Interviewer: What surface does this binder cover? The target is a flagellar basal body protein from Hahella, possibly just one domain of it, and the binder is a 67-residue miniprotein.

Target sequence: MDLLTSVTSTLLNKSLDAAQLQQRLIAQNVANASTEGYRAMSLNFKAALQHIDSVANSSLNDADKVDRINNVNLDQFISLEEAAVKIELDEQILALNKNVINYQALLTAKSKLGGIMKSAINGGR

Starting binder sequence: DEEEEKEIKEDFKAALTLVRFMKSRGYSDEDKRGIVNFNIVVLRDNFPKYSDEVDSVEKELLSIVNQ

Predicted starting complex, target first:
Amino acid sequence: MDLLTSVTSTLLNKSLDAAQLQQRLIAQNVANASTEGYRAMSLNFKAALQHIDSVANSSLNDADKVDRINNVNLDQFISLEEAAVKIELDEQILALNKNVINYQALLTAKSKLGGIMKSAINGGR
Amino acid sequence: DEEEEKEIKEDFKAALTLVRFMKSRGYSDEDKRGIVNFNIVVLRDNFPKYSDEVDSVEKELLSIVNQ
Repeated sequence: MDLLTSVTSTLLNKSLDAAQLQQRLIAQNVANASTEGYRAMSLNFKAALQHIDSVANSSLNDADKVDRINNVNLDQFISLEEAAVKIELDEQILALNKNVINYQALLTAKSKLGGIMKSAINGGR
Repeated sequence: DEEEEKEIKEDFKAALTLVRFMKSRGYSDEDKRGIVNFNIVVLRDNFPKYSDEVDSVEKELLSIVNQ
């Protein structure tokens, strides 16, 4: 596997980790919607992906890109709501639907990369 | 592992809560099935060792959708 394919694969895997984190935050918000004083959490998915993408497109060599992306702490992109803000399940469903779209797009991109690699390994298309 | 088992149980609870809420609010069957299918895809991906448990919760979720 060449180093460019490794950076792209690492970027996609880390982006999938971000979507999975958002799913877990939504699950926690839903589980705690009636909990007094609970502060809803959300991942700024756009900011997380922009950060990961900026590393992938930087002037670093590919090995350093892979290391940097793998070491991104996604928790830095989590926002806490104020305790007085009610958790509305309709809003959590909307956030989930957005996360579904993001996750599916990332899985499609990952599947496409896998097909390219299979073609290269088999010596043809 | 004990932490992974706790995580999947929390995710099961969230999926059940959402689908029950959607049913109570009159969401379409298509919307409810969409939420079920996505949660199951993510659960299978995150918890491959728990396939039987995920299959069981999928049946429960679809039962709620179908009444």

Designer: It covers two helical stretches. One presents the target's Gln20, Gln23, Arg24, Ala27 and Val30. The other offers the largely hydrophobic Leu89, Ile93, Leu96, Val100 and Tyr103, along with Asp90. The binder lays its first two helices and their connecting loop across them. Every structure here, and every gain, loss or tie, is a computational estimate rather than a measurement.

Interviewer: The starting design is our first incumbent, the best so far. What do K13L, A14K and L18V do in its first helix?

Designer: Predicted affinity falls, and the mutant has no reliable pose. The binder's Lys13 only grazes the target, but Ala14 sits against the target's Ala27 and Val30, and Leu18 against Val30 and Ile93. Lysine may crowd that nonpolar patch and valine may fall short of it, though the effects cannot be separated.

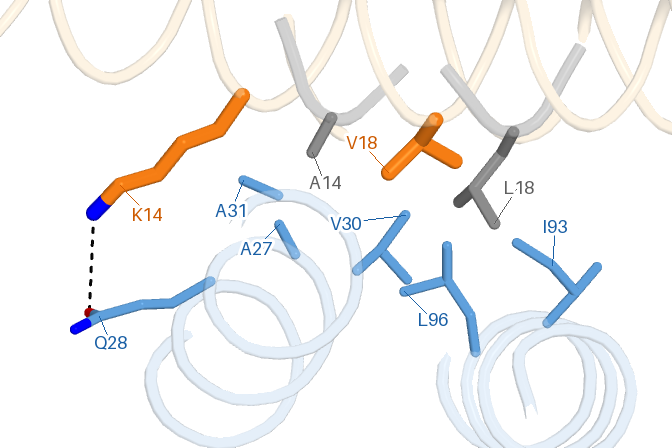
L18V and A14K near the target's Ala27, Val30 and Ile93, with old side chains gray, new ones orange and target residues blue. Only one of the repeated predictions is pictured each time, with dashes for its possible hydrogen bonds; the discussion ignores those that don't recur across predictions.

Interviewer: How about T17D with F38E, one in each helix?

Designer: The pair is predicted to weaken binding, again without a trustworthy pose. The binder's Thr17 rests on the target's Val30, and Phe38 on Gln23, Leu96, Val100 and Tyr103. Burying carboxylates against such mostly nonpolar partners is probably costly.

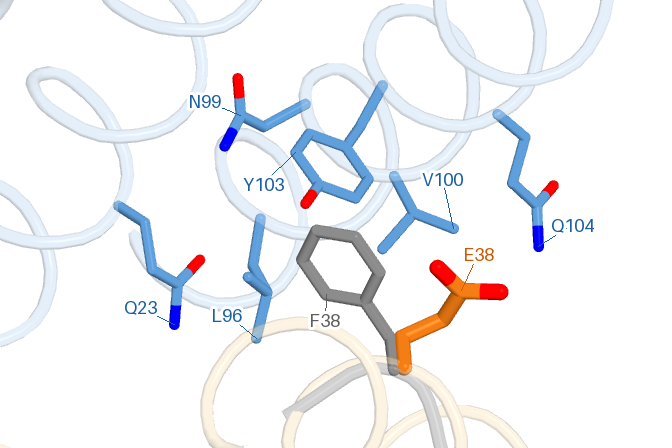
F38E, overlaid on the incumbent's pose, near the target's Leu96, Val100 and Tyr103.

Interviewer: And R20K, in the first helix?

Designer: It is predicted to be neutral. Neither side chain keeps a stable contact with the target, and the charge is unchanged. The incumbent stays.

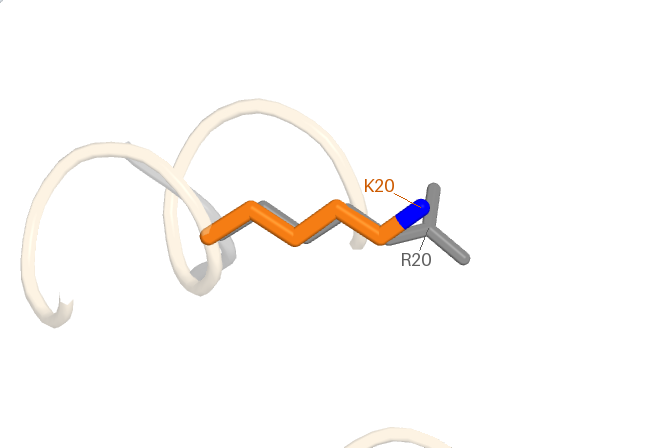
R20K, with no target residue near enough to draw.

Interviewer: What about F38N and V42F in the second helix?

Designer: Predicted affinity rises sharply, making this the new incumbent. The binder's Asn38 gives up Gln23 and Tyr103 but still touches the target's Leu96 and Val100, and adds a hydrogen bond to Asn97. Where Val42 reached only Gln23, Phe42 also covers Gln20, Val100 and Tyr103. In effect, the ring moves one helical turn along, apparently to a better seat, although the credit belongs to the pair.

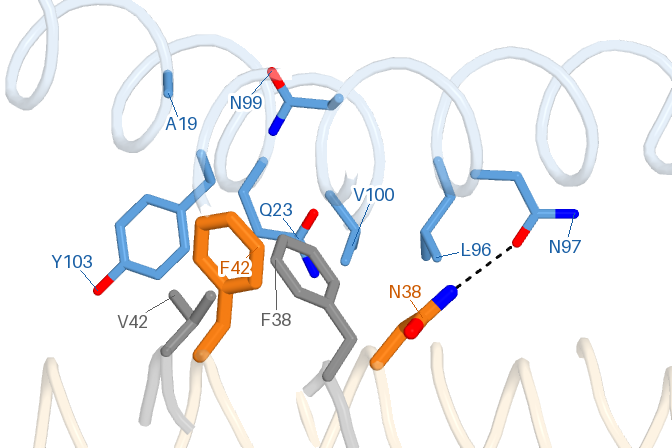
F38N and V42F among the target's Gln23, Asn97, Val100 and Tyr103.

Interviewer: On that background, what do D11R and F21W do?

Designer: The calculation strongly disfavors them. The binder's Asp11 forms a salt bridge with the target's Arg24. Arg11 hydrogen-bonds to Gln23 instead, and may be repelled by Arg24. Trp21 keeps the phenylalanine's partners, Leu89, Asp90 and Ile93, so its bulk reaches nothing new. The binder's Asn38 also loses its bond to Asn97.

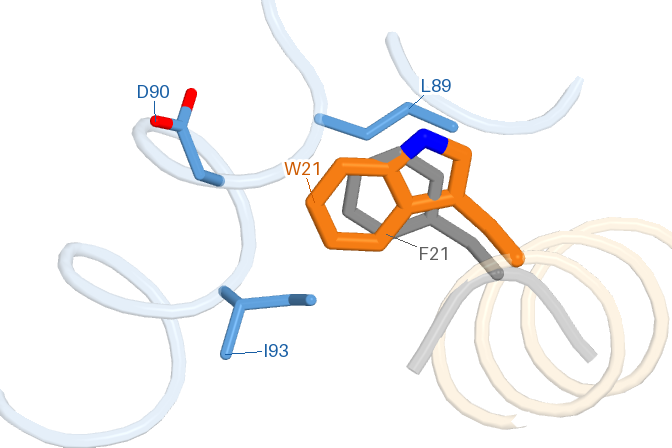
F21W beside the target's Leu89, Asp90 and Ile93.

Interviewer: And Y27R, in the loop?

Designer: It is predicted to be highly deleterious, and no convincing pose emerges. In the incumbent, the binder's Tyr27 only brushes the target's Asp90 and Ile93, so contacts hardly explain the drop. Perhaps the ring supports the binder's own loop.

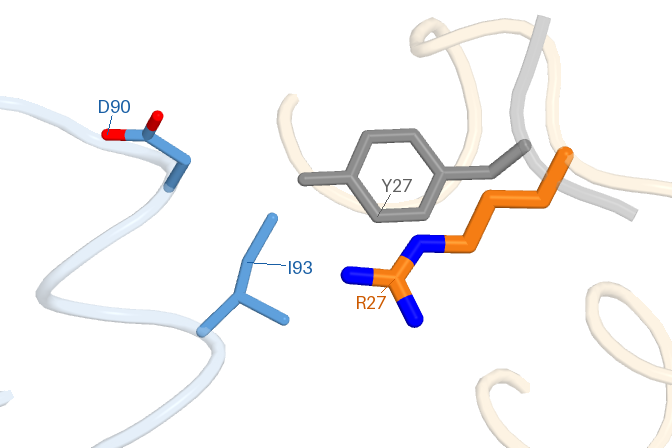
Y27R, overlaid on the incumbent's pose, near the target's Asp90 and Ile93.

Interviewer: How does N46M fare, further along the second helix?

Designer: It is predicted to strengthen binding and joins the incumbent. The binder's Asn46 scarcely reaches the target's Gln20, whereas Met46 lies against Gln20, Gln23 and Arg24. These polar residues have hydrocarbon stems, which a flexible nonpolar side chain can plausibly cover. The gain comes even though the binder's Glu7 loses a salt bridge to Arg24.

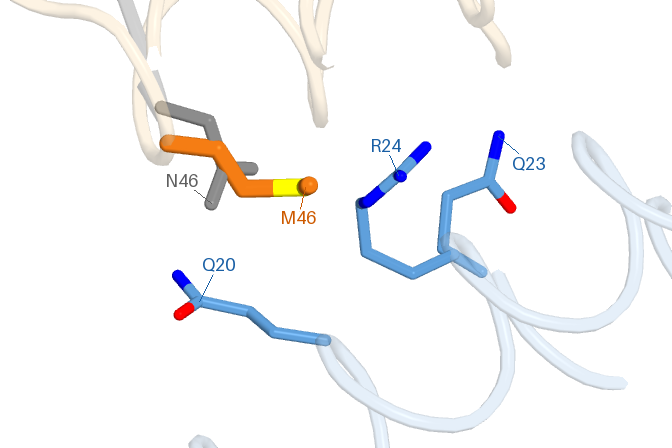
N46M beside the target's Gln20, Gln23 and Arg24.

Interviewer: What happens with E10T, F21Y and N38F?

Designer: Predicted affinity falls. The binder's Thr10 keeps the target's Gln28 but lacks the glutamate's salt bridge to Arg24, while Tyr21 adds a hydrogen bond to Asp90. Phe38 touches just Val100, giving up Leu96 and the bond to Asn97. That exchange may be the cost, but this mutant cannot isolate it.

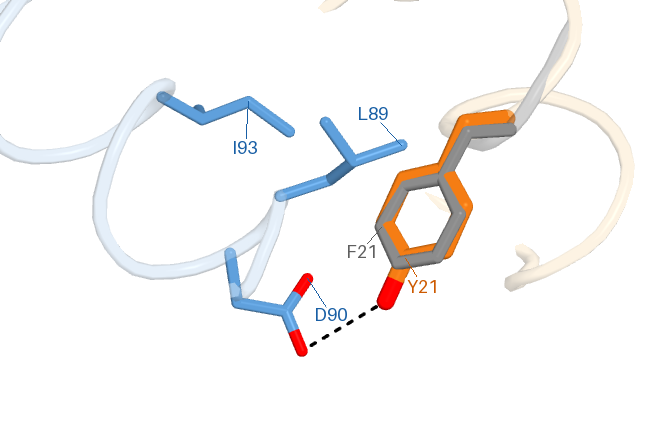
F21Y next to the target's Leu89, Asp90 and Ile93.

Interviewer: And E10I, N38F and F42L?

Designer: This combination is disfavored by the calculation. The binder's Phe38 reaches the target's Leu96, Val100 and Tyr103 but cannot hydrogen-bond to Asn97, and Leu42 retains only Gln23 and Tyr103. Ile10 touches Ala27 and Gln28 without bridging to Arg24. Moving the ring back seems a poor trade, though position 10 may contribute.

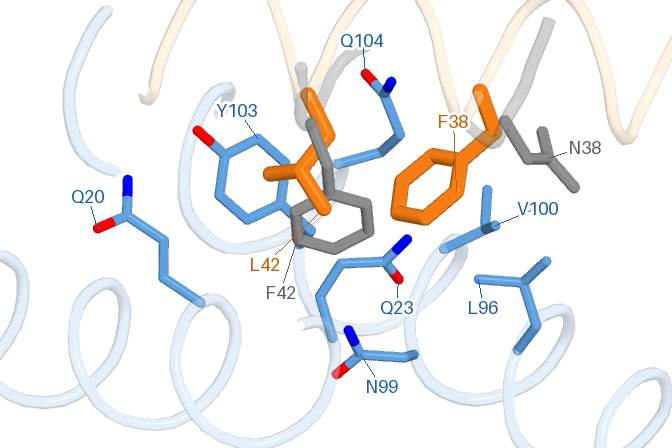
F42L and N38F near the target's Gln23, Leu96, Val100 and Tyr103.

Interviewer: Suppose N38F comes with I35L, in the same helix?

Designer: Predicted affinity falls steeply. The binder's Leu35 meets the target's Ile93 just as isoleucine does. Phe38 again loses Asn97 and Leu96, and Phe42 slips off Asn99. Neighboring rings may compete for room, but leucine's different shape could matter too.

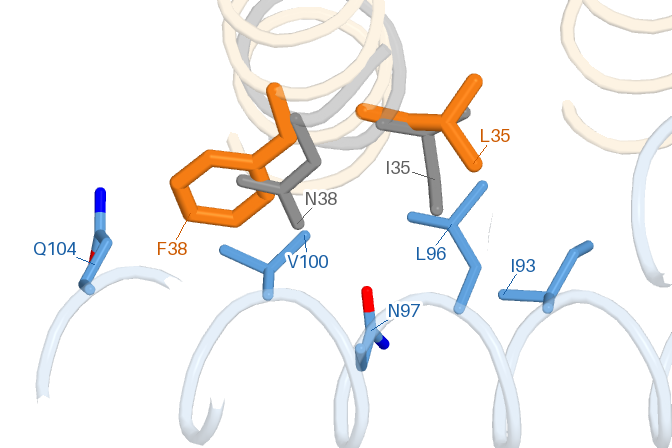
N38F and I35L near the target's Ile93, Asn97 and Val100.

Interviewer: What about A14G, V41I and F42Y?

Designer: They are predicted to weaken binding greatly. The binder's Gly14 lacks the methyl group that meets the target's Ala27 and Val30, and glycine tends to destabilize helices. Ile41 loses the valine's contact with Tyr103. Tyr42 hydrogen-bonds to the backbone of Gln20 but leaves Val100 and Tyr103, so the new bond comes amid widespread loss of packing.

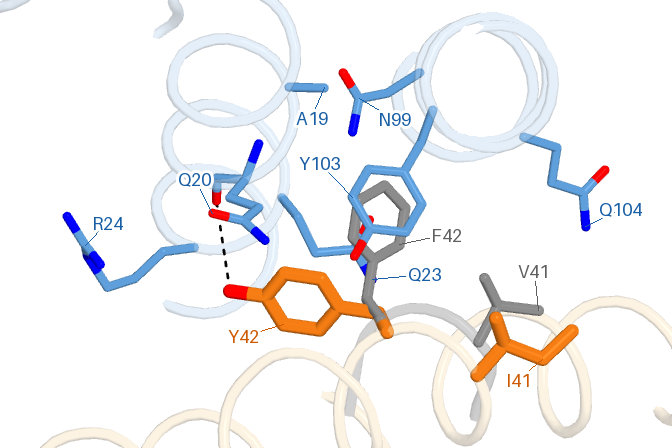
F42Y and V41I around the target's Gln20, Gln23 and Tyr103.

Interviewer: And F42K with D45E?

Designer: The calculation disfavors them heavily. The binder's Lys42 hydrogen-bonds to the target's Asn99 and touches Gln23 and Tyr103, but abandons Ala19, Gln20 and Val100. Glu45 loses the aspartate's hydrogen bond to Tyr103. A thin, charged chain probably replaces a ring poorly, and the longer acid may overshoot.

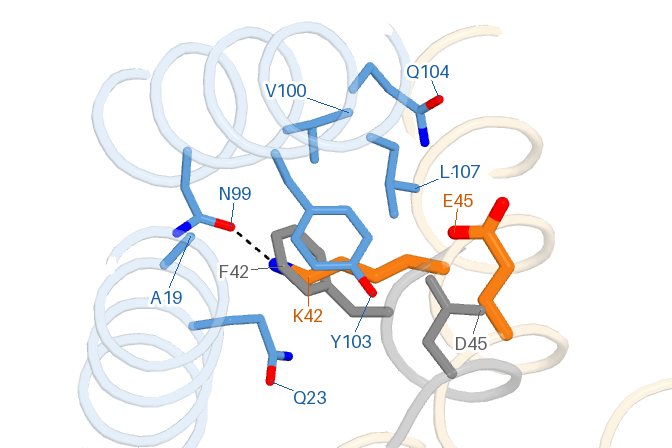
F42K and D45E near the target's Gln23, Asn99 and Tyr103.

Interviewer: What comes of T17V, N38Y and D45N?

Designer: A large fall in predicted affinity. The binder's Val17 keeps the threonine's contact with the target's Val30. Tyr38 packs broadly and trades the Asn97 hydrogen bond for bonds to Gln23 and Asn99, while Asn45 all but lets go of Tyr103. Extra contacts at one position evidently do not guarantee a better design.

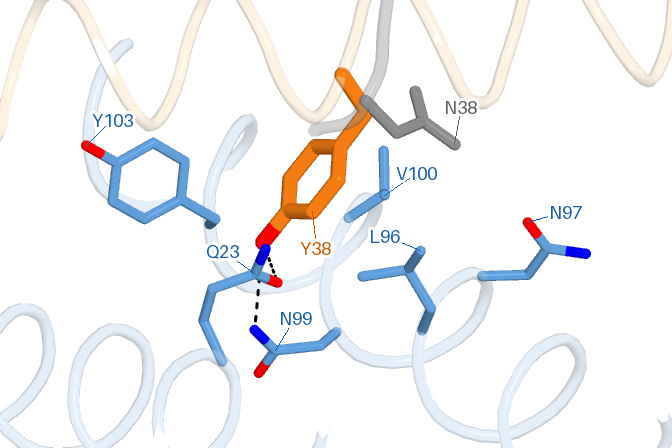
N38Y among the target's Gln23, Asn97, Asn99 and Tyr103.

Interviewer: Back in the first helix, how do E7D and D11F fare?

Designer: Predicted affinity holds about level, so the incumbent remains. The binder's Phe11 gives up the aspartate's salt bridge with the target's Arg24 but lies against Gln23, Arg24 and Ala27. Glu10 loses its bridge too, while Asp7 forms one that Glu7 lacks. The new packing and charge pair may offset the losses.

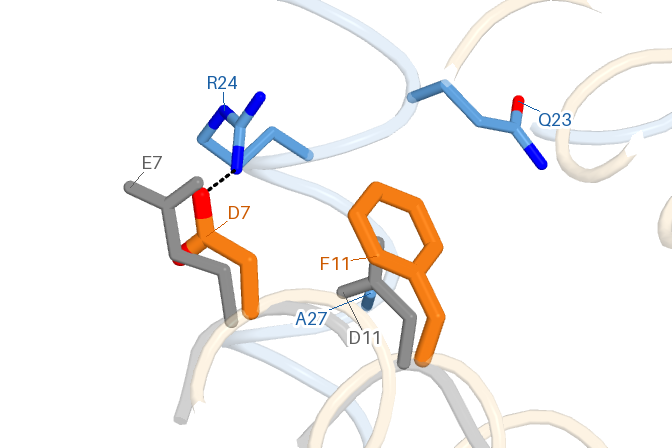
D11F and E7D beside the target's Gln23, Arg24 and Ala27.

Interviewer: What does F42T do alone?

Designer: It is predicted to be severely deleterious. The binder's Phe42 spans both target helices, touching Ala19, Gln20, Gln23, Asn99, Val100 and Tyr103. Thr42 reaches only Tyr103. As a single mutation, this is direct evidence that the position matters, probably because the ring fills the space between those helices.

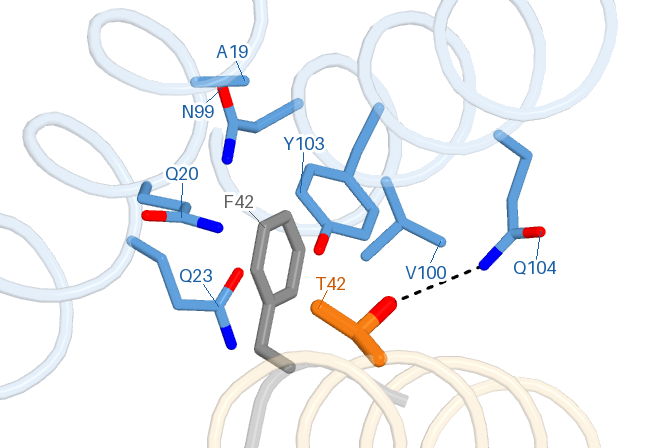
F42T amid the target's Ala19, Gln23, Val100 and Tyr103.

Interviewer: And E10T alone?

Designer: It is predicted to be neutral and is not kept. The binder's Thr10 still touches the target's Gln28, losing Ala31 and the salt bridge to Arg24. That bridge looks dispensable, so the earlier fall with E10T, F21Y and N38F more likely involves the other mutations.

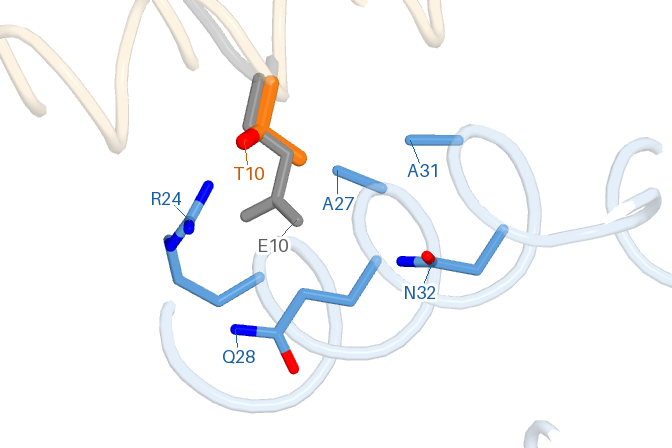
E10T near the target's Arg24, Gln28 and Ala31.

Interviewer: How about D11N with T17F?

Designer: Predicted affinity falls a long way. The binder's Asn11 loses both the salt bridge and the packing with the target's Arg24, and Glu10 loses its bridge, although Glu7 gains one. Phe17 adds Leu89 to Val30, but Lys13 loses its hydrogen bond to the backbone of Ala31. The ring may displace the helix, or asparagine may simply offer too little.

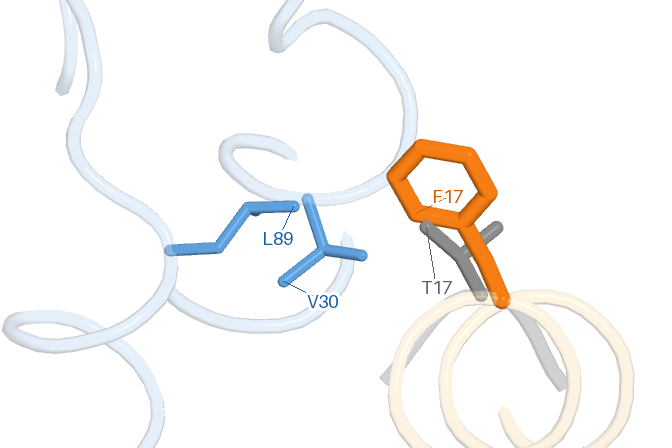
T17F beside the target's Val30 and Leu89.

Interviewer: What about E7D, D11E and F21Y?

Designer: They are predicted to be beneficial, and all enter the incumbent. The binder's Asp7 adds a salt bridge to the target's Arg24. Glu11 keeps its bridge and, being longer, also hydrogen-bonds to Gln23. Tyr21 preserves the ring's packing on Leu89, Asp90 and Ile93 while its hydroxyl bonds to Asp90. Each adds a polar interaction without sacrificing packing, though their shares are unknown.

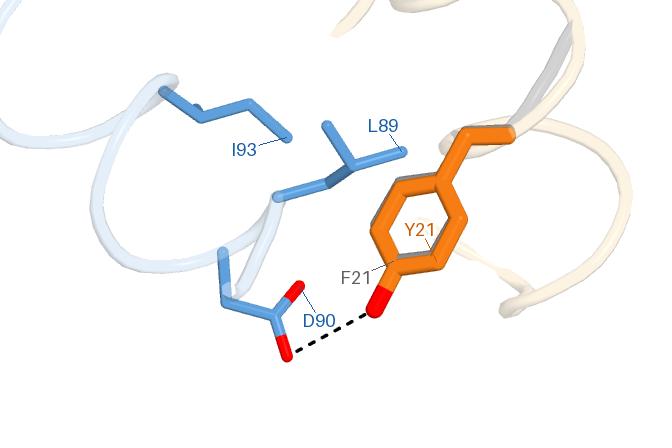
F21Y against the target's Leu89, Asp90 and Ile93.

Interviewer: And from there, E10T, E11Y and F42L?

Designer: The mutant is predicted to weaken binding. The binder's Thr10 and Tyr11 both give up salt bridges to the target's Arg24, although Tyr11 packs there and hydrogen-bonds to its backbone. Leu42 keeps Gln23, Val100 and Tyr103 but loses Ala19, Gln20 and Asn99. Thinner packing and lost charge pairs could both contribute.

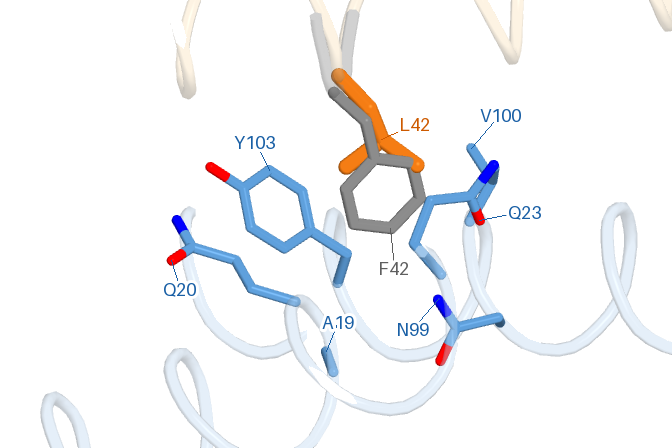
F42L among the target's Gln23, Val100 and Tyr103.

Interviewer: Which design is best overall?

Designer: The one carrying E7D, D11E, F21Y, F38N, V42F and N46M. Its predicted affinity is far above the starting design's, and its interface is modelled with confidence.

Final binder sequence: DEEEEKDIKEEFKAALTLVRYMKSRGYSDEDKRGIVNNNIVFLRDMFPKYSDEVDSVEKELLSIVNQ

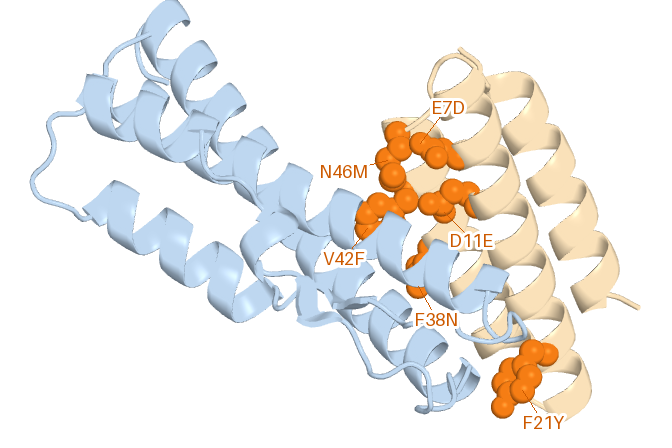
The final complex, with the target pale blue, the binder pale orange and side chains that differ from the start as orange spheres.

Interviewer: So what does this target want from a binder?

Designer: The predictions favor phenylalanine at binder position 42, spanning the target's helices, with a small polar asparagine at 38 facing Asn97 and methionine at 46 covering Gln20, Gln23 and Arg24. They favor acids at 7 and 11 around Arg24 together with tyrosine at 21 facing Asp90, while the acid at 10 is replaceable. The best design also retains Ala14, Thr17 and Leu18 against Val30, Ile35 against Ile93, and Asp45 bonded to Tyr103.

The clearest things to avoid are shrinking Phe42 to threonine and replacing the loop's Tyr27 with arginine. On the less certain evidence of combined mutations, the predictions also disfavor other replacements at 42, a ring at 38 alongside Phe42, arginine at 11, and charges against the hydrophobic patches.